Biochemist: The target is a putative SOS mutagenesis protein, UmuD, from Prochlorococcus: MKIPLLSDSVSAGFPSPADDYAEENIDLNEHLISNPFSTFFLRVKGDSMINSGIKDKDLIIVDKSLTAKPGNIIIAMIDGEFTIKRLSIKNNELYLKAENHKYPDFSFRNHIDIQIWGVVIYSIHSYL

The starting binder is a nanobody: EVKLVESGGGLVQPGGSLRLSCAASGSISSLKDVGWYRQTPGKQRDLVADIASNGGTDYGDSVKGRFTISRDNTKNTVYLQMNSLKPEDTAVYYCYGIDEYYRLYWGQGTQVTVSS

Structure prediction before any mutation:
């Protein structure tokens, strides 16, 4: 299903006439997803990533084919459970950072059963 | 364990070019991600460029369009081609790598100075 993507950004505070846009019709799955056979939707539970803008009940798009690297938000499997973390560097070592100070960070040295499941490429928040 | 050694740093005039090399003692093809960070005195290391094992690249915003990262698995070497150099590019450049166990390896660093 293709929906118009307007060519110009919408400014806060001023309406634009509908006939001022040049458009491209996009299918959101095709536009956002490069690797459909390795890409999944997951529902977020909890607020451990609130400081990165990912909120409870958000829909996230995760690509398992991507190589996780520092700065990426990722899905890790820790002790048989999925969790969302940011792959980060501290003291010249990689660790899994929660983007909420209330939640623990994880060291790869202290957890032999950490598996990076996929890289989060988008989050979708509903305002309705 | 992988050891990384940088070379190719030096003094260059603004607008000039340099090519950095990072030689690995182990197989570079076993690393999930390799690349370059840079550090100016008193600041943290910033991403310059990286290249993943599948060939995907990423660049820091300040170097996009000027720098190109590449890798040669047969020579166990990562290259950073730096064009249109600016005084703001003056830093110690560190090669880094991430293995399949998410261990992070750093080189010793090479100085790049852009000055007239």
């Amino acid at each position: 299903m293709k929906i118009p993507l307007l060519s110009d950004s919408v400014s806060a505070g001023f309406p634009s006439p509908a006939d001022d846009y040049a458009e491209e019709n996009i299918d959101l799955n095709e536009h956002l997803i490069s690797n459909p056979f390795s890409t999944f939707f997951l529902r977020v539970k909890g607020d451990s990533m609130i400081n990165s803008g990912i909120k409870d009940k958000d829909l996230i798009i995760v690509d398992k084919s991507l190589t996780a690297k520092p700065g990426n938000i990722i899905i890790a499997m820790i002790d048989g459970e999925f969790t969302i973390k940011r792959l980060s560097i501290k003291n010249n070592e990689l660790y899994l950072k929660a983007e909420n100070h209330k939640y623990p960070d994880f060291s790869f040295r202290n957890h032999i059963d950490i598996q990076i499941w996929g890289v989060v490429i988008y989050s979708i928040h509903s305002y309705l | 364990e992988v050891k990384l050694v940088e070379s190719g740093g030096g003094l260059v005039q603004p607008g000039g070019s340099l090519r950095l090399s990072c030689a690995a003692s182990g197989s570079i093809s076993s690393l999930k991600d390799v690349g370059w960070y840079r550090q100016t005195p008193g600041k943290q290391r910033d991403l310059v460029a990286d290249i993943a094992s599948n060939g995907g690249t990423d660049y820091g915003d300040s170097v996009k369009g000027r720098f190109t990262i590449s890798r040669d698995n047969t020579k166990n070497t990562v290259y950073l081609q730096m064009n249109s150099l600016k005084p703001e590019d003056t830093a110690v450049y560190y090669c880094y790598g991430i293995d399949e166990y998410y261990r992070l390896y750093w080189g010793q660093g090479t100085q790049v100075t852009v000055s007239s």

Where does it sit?

Structural biologist: Against target loop residues T67 to P70 and N92, strand residues including I89, L94 and I116, and helical F108. Numbering is sequential along each chain, with no antibody scheme. Structures and binding outcomes alike are computed, not measured.

Biochemist: In the first trial, binder D50 in CDR2, which forms a salt bridge with target K69, becomes glutamate. Is D50E expected to enhance or reduce affinity?

Structural biologist: It's expected to reduce it sharply. No reliable pose emerges. The charge is unchanged, so the extra methylene probably misplaces the carboxylate.

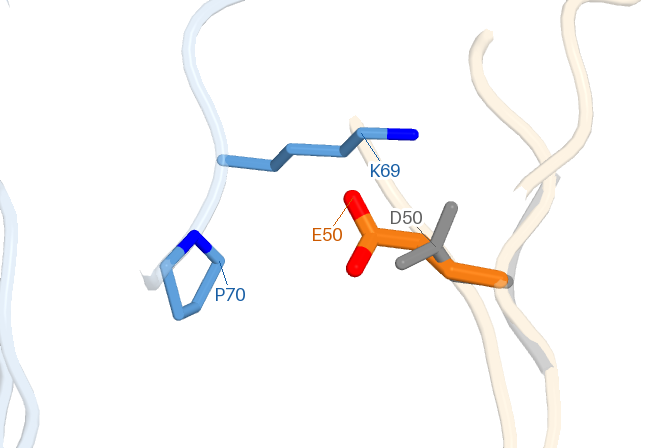
D50E is overlaid on the earlier pose near target K69 and P70, with the old side chain gray, the new orange and target residues blue. Here and below, any dashes link polar atoms that lie close in one sampled model; the description keeps to bonds found in a majority of the models.

Biochemist: In CDR3, Y102 contacts target L87, L94, F108 and I116, while L104 meets target I89, E93 and L94. How's binding affected by Y102I+L104Y?

Structural biologist: Very negatively, in the prediction, leaving the placement uncertain. This largely hydrophobic patch may be sensitive to shape, but either substitution could be responsible.

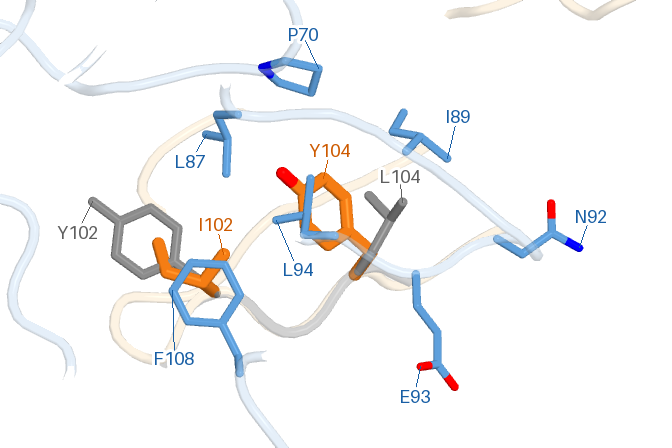
Y102I+L104Y is overlaid on the earlier pose, near target I89, L94 and F108.

Biochemist: CDR2's A52 and T57 graze target T67 and K69, respectively. Does A52I+T57I tend to improve or spoil binding?

Structural biologist: It's predicted to spoil it badly, with no convincing complex. One or both isoleucines may crowd these polar loop residues.

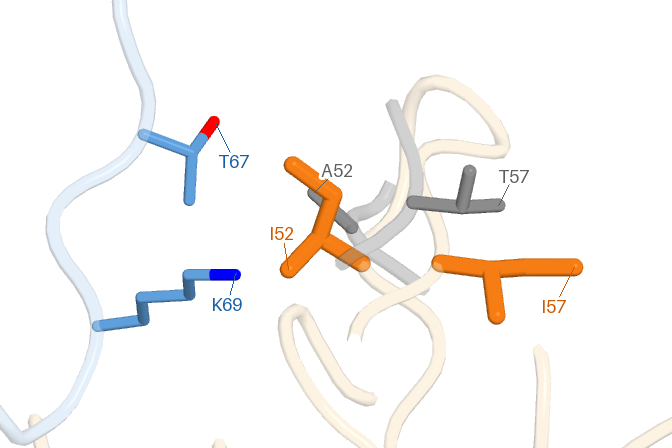
A52I+T57I is shown with target T67 and K69.

Biochemist: CDR2's D58 brushes target K69, and binder Y102 lies on the hydrophobic patch. Does the nanobody bind better with D58N+Y102M?

Structural biologist: No, predicted binding is about the same. N58 still brushes the lysine, and M102 keeps the tyrosine's partners, suggesting that an aromatic ring is optional there.

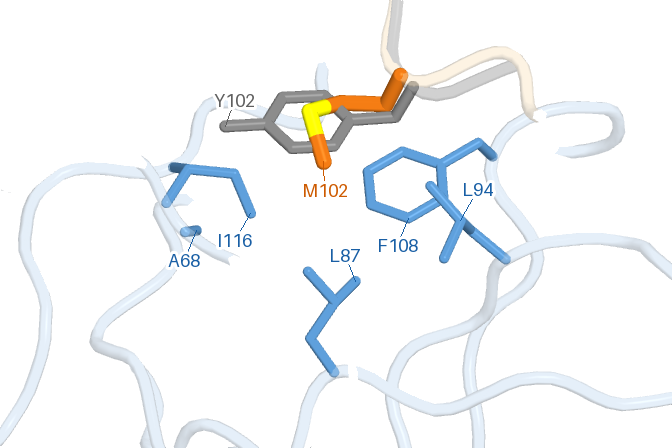
Y102M is shown with target A68, L87, L94, F108 and I116.

Biochemist: CDR1's K32 rests against target T67, and binder D50 pairs with target K69. Is the effect of K32R+D50F on affinity positive, negative or null?

Structural biologist: Strongly negative, as computed, with no dependable pose. Phenylalanine cannot form the salt bridge, a plausible cause, although K32R may contribute.

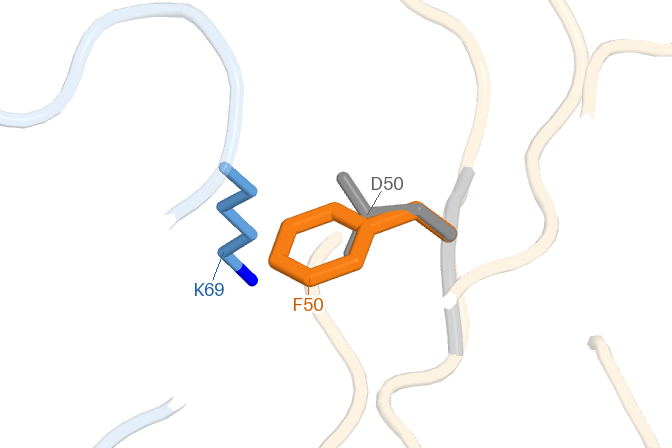
D50F is overlaid on the earlier pose beside target K69.

Biochemist: CDR3's I98 sits against target P70 and L94. Is I98T expected to enhance or reduce affinity?

Structural biologist: A large reduction is expected, and the binder can't be placed with confidence. Smaller, more polar threonine probably covers those nonpolar residues poorly.

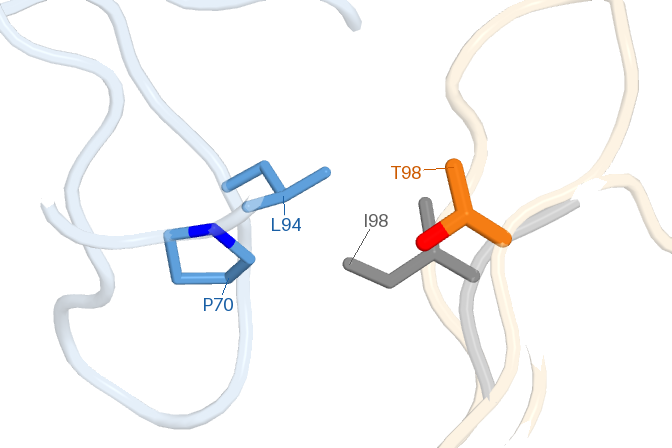
I98T is shown with target P70 and L94.

Biochemist: Binder I98 and Y102 both touch target L94 and its surroundings. How's binding affected by I98T+Y102G?

Structural biologist: Very negatively, the prediction says, again without a settled pose. Glycine removes a hydrophobic side chain, but I98T already does great harm alone, so glycine's share is unclear.

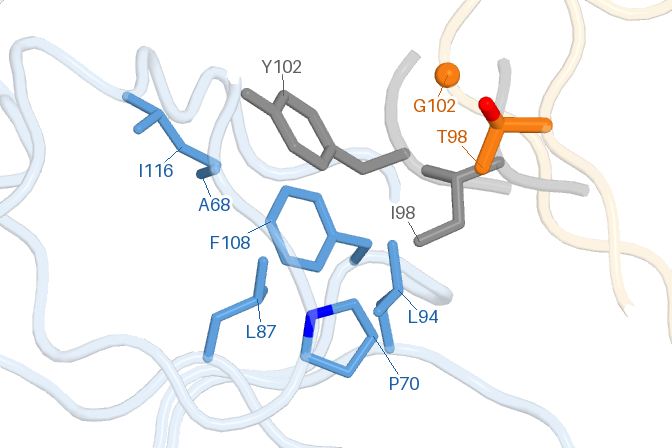
I98T+Y102G is shown with target residues including P70, L94 and F108.

Biochemist: Back to binder A52, with its light touch on target T67. Would you say A52D improves or spoils binding?

Structural biologist: It improves predicted binding, and this variant replaces the starting design as the running best. D52 packs against target T67 and K69, forming a salt bridge with the lysine. Another acid within reach of that positive charge likely explains the gain.

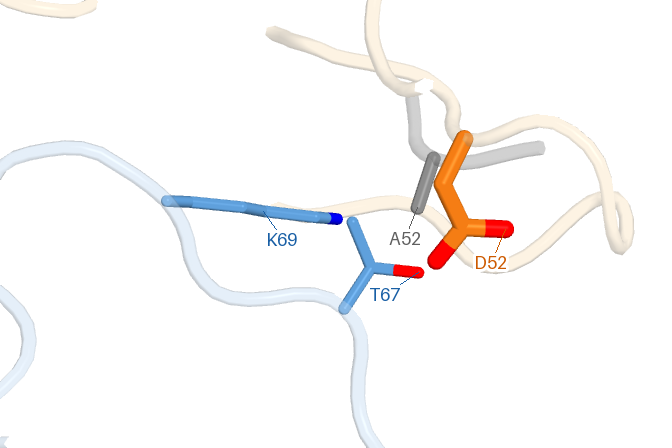
A52D is shown with target T67 and K69.

Biochemist: In this design, binder D58 also forms a salt bridge with target K69, while CDR3's Y96 has no persistent target contact. Is binding better with D58R+Y96V?

Structural biologist: Yes, better as modelled, and both carry forward. R58 lies against target K69 and hydrogen-bonds to the backbone of P70, while binder V96 still lacks a steady contact. With other acids near the lysine, that hydrogen bond may be worth more than another salt bridge, though an indirect effect of Y96V is possible.

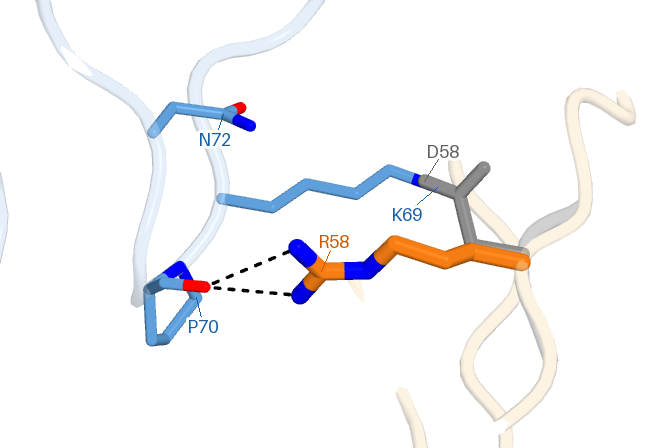
D58R is shown with target K69, P70 and N72.

Biochemist: Binder L104 touches target I89, E93 and L94. Is the effect of L104I positive, negative or null?

Structural biologist: Essentially null for predicted affinity, so leucine stays. Isoleucine meets the same residues, presumably because its size and hydrophobicity are so similar.

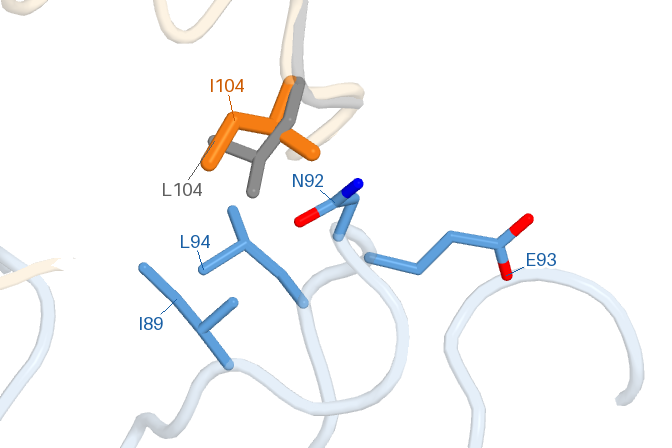
L104I is shown with target I89, N92, E93 and L94.

Biochemist: CDR2's N54 skims target T67, and binder R58 engages target K69 and P70. Should we expect N54S+R58D to enhance or reduce affinity?

Structural biologist: Expect a steep reduction. S54 has no lasting contact, and D58 regains its salt bridge but loses the backbone hydrogen bond. That again suggests arginine is useful here, though neither trial isolates it.

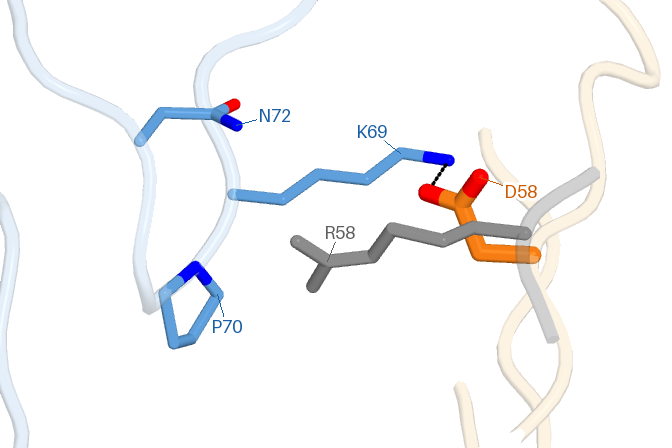
R58D is shown with target K69, P70 and N72.

Biochemist: CDR2's G56 hydrogen-bonds through its backbone to target K69, and binder I98 contacts target P70 and L94. How's binding affected by G56I+I98M?

Structural biologist: Positively, in the prediction, so both join the running best. I56 keeps the backbone bond, and M98 touches target L94 but no longer P70. These contacts don't explain the gain or say which substitution provides it.

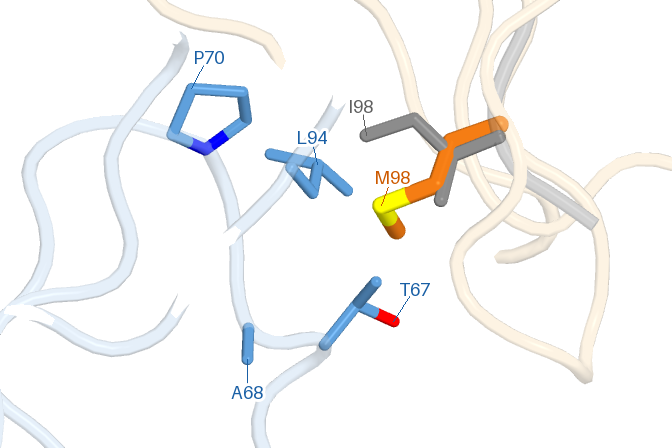
I98M is shown with target T67, A68, P70 and L94.

Biochemist: Binder D50 still pairs with target K69. Does D50N tend to improve or spoil binding?

Structural biologist: It spoils predicted binding severely. N50 still packs against the lysine, but the salt bridge is gone. Since asparagine is nearly the same size, the charge is probably what matters.

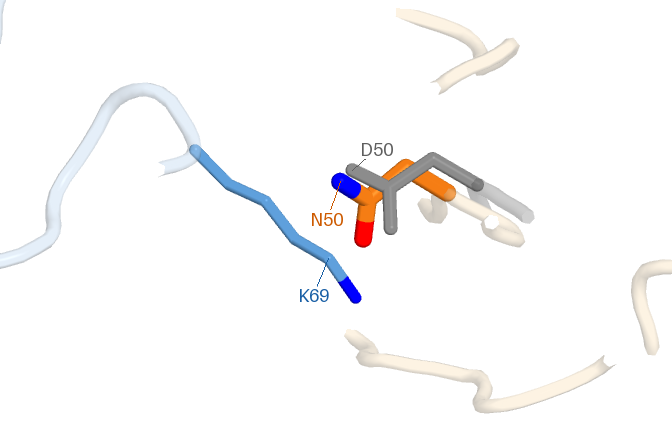
D50N is shown with target K69.

Biochemist: Binder K32 leans on target T67, and binder D50 has that salt bridge. Does the nanobody bind better with K32R+D50T?

Structural biologist: No, it's computed to bind far worse. The pose shifts: R32 only grazes target T67, T50 hardly reaches target K69, and binder D52 loses its packing against T67. Losing the acid is a likely cause, but K32R never appears alone.

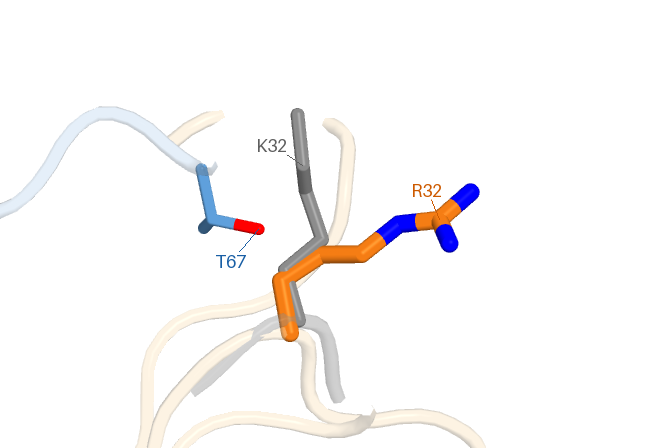
K32R is shown with target T67.

Biochemist: Binder Y102 now contacts target L94, F108 and I116. Is Y102F positive, negative or null for affinity?

Structural biologist: About null, as predicted, so tyrosine stays. F102 keeps those contacts and adds target A68 and L87 without evident benefit. The hydroxyl seems dispensable.

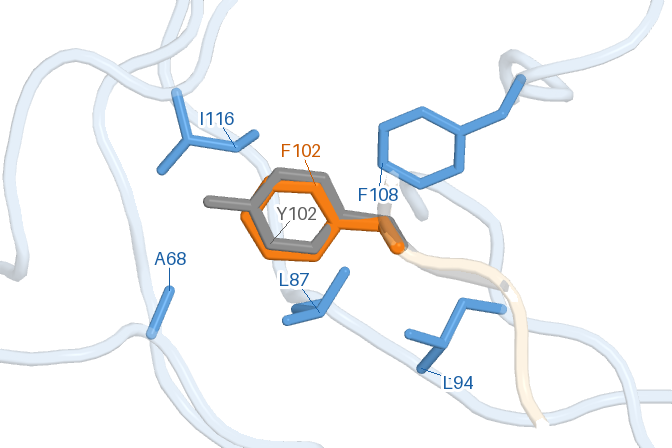
Y102F is shown with target A68, L87, L94, F108 and I116.

Biochemist: Which design is best overall?

Structural biologist: The one carrying A52D+G56I+D58R+Y96V+I98M. Its interface is confidently modelled, and it's predicted to bind far better than the start: EVKLVESGGGLVQPGGSLRLSCAASGSISSLKDVGWYRQTPGKQRDLVADIDSNGITRYGDSVKGRFTISRDNTKNTVYLQMNSLKPEDTAVYYCVGMDEYYRLYWGQGTQVTVSS

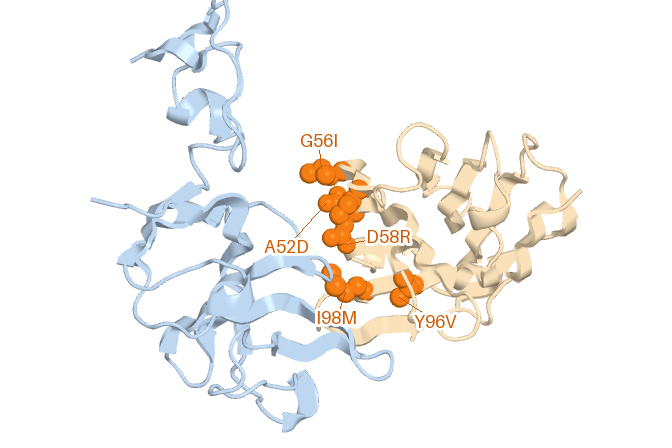
The final complex shows the target in pale blue and the binder in pale orange, with side chains that differ from the start as orange spheres.

Biochemist: So what does this target want from a binder?

Structural biologist: The predictions favor acids around target K69, supplied by binder D33, D50 and D52. Position 50 appears to need both aspartate's charge and its length. Nearby, they favor designs with R58, which reaches the backbone of target P70, while binder position 56 holds K69 through its own backbone.

They also favor hydrophobic side chains around target L94: methionine or isoleucine at binder position 98, tyrosine, phenylalanine or apparently methionine at 102, and leucine or isoleucine at 104. Framework Y37 and W106 cover target I89, and binder R45 and W106 hydrogen-bond to target N92, though no trial varies them.

They argue against replacing D50 or putting small, polar threonine at 98. The pairs A52I+T57I, Y102I+L104Y and N54S+R58D are also disfavored, without revealing which member is to blame.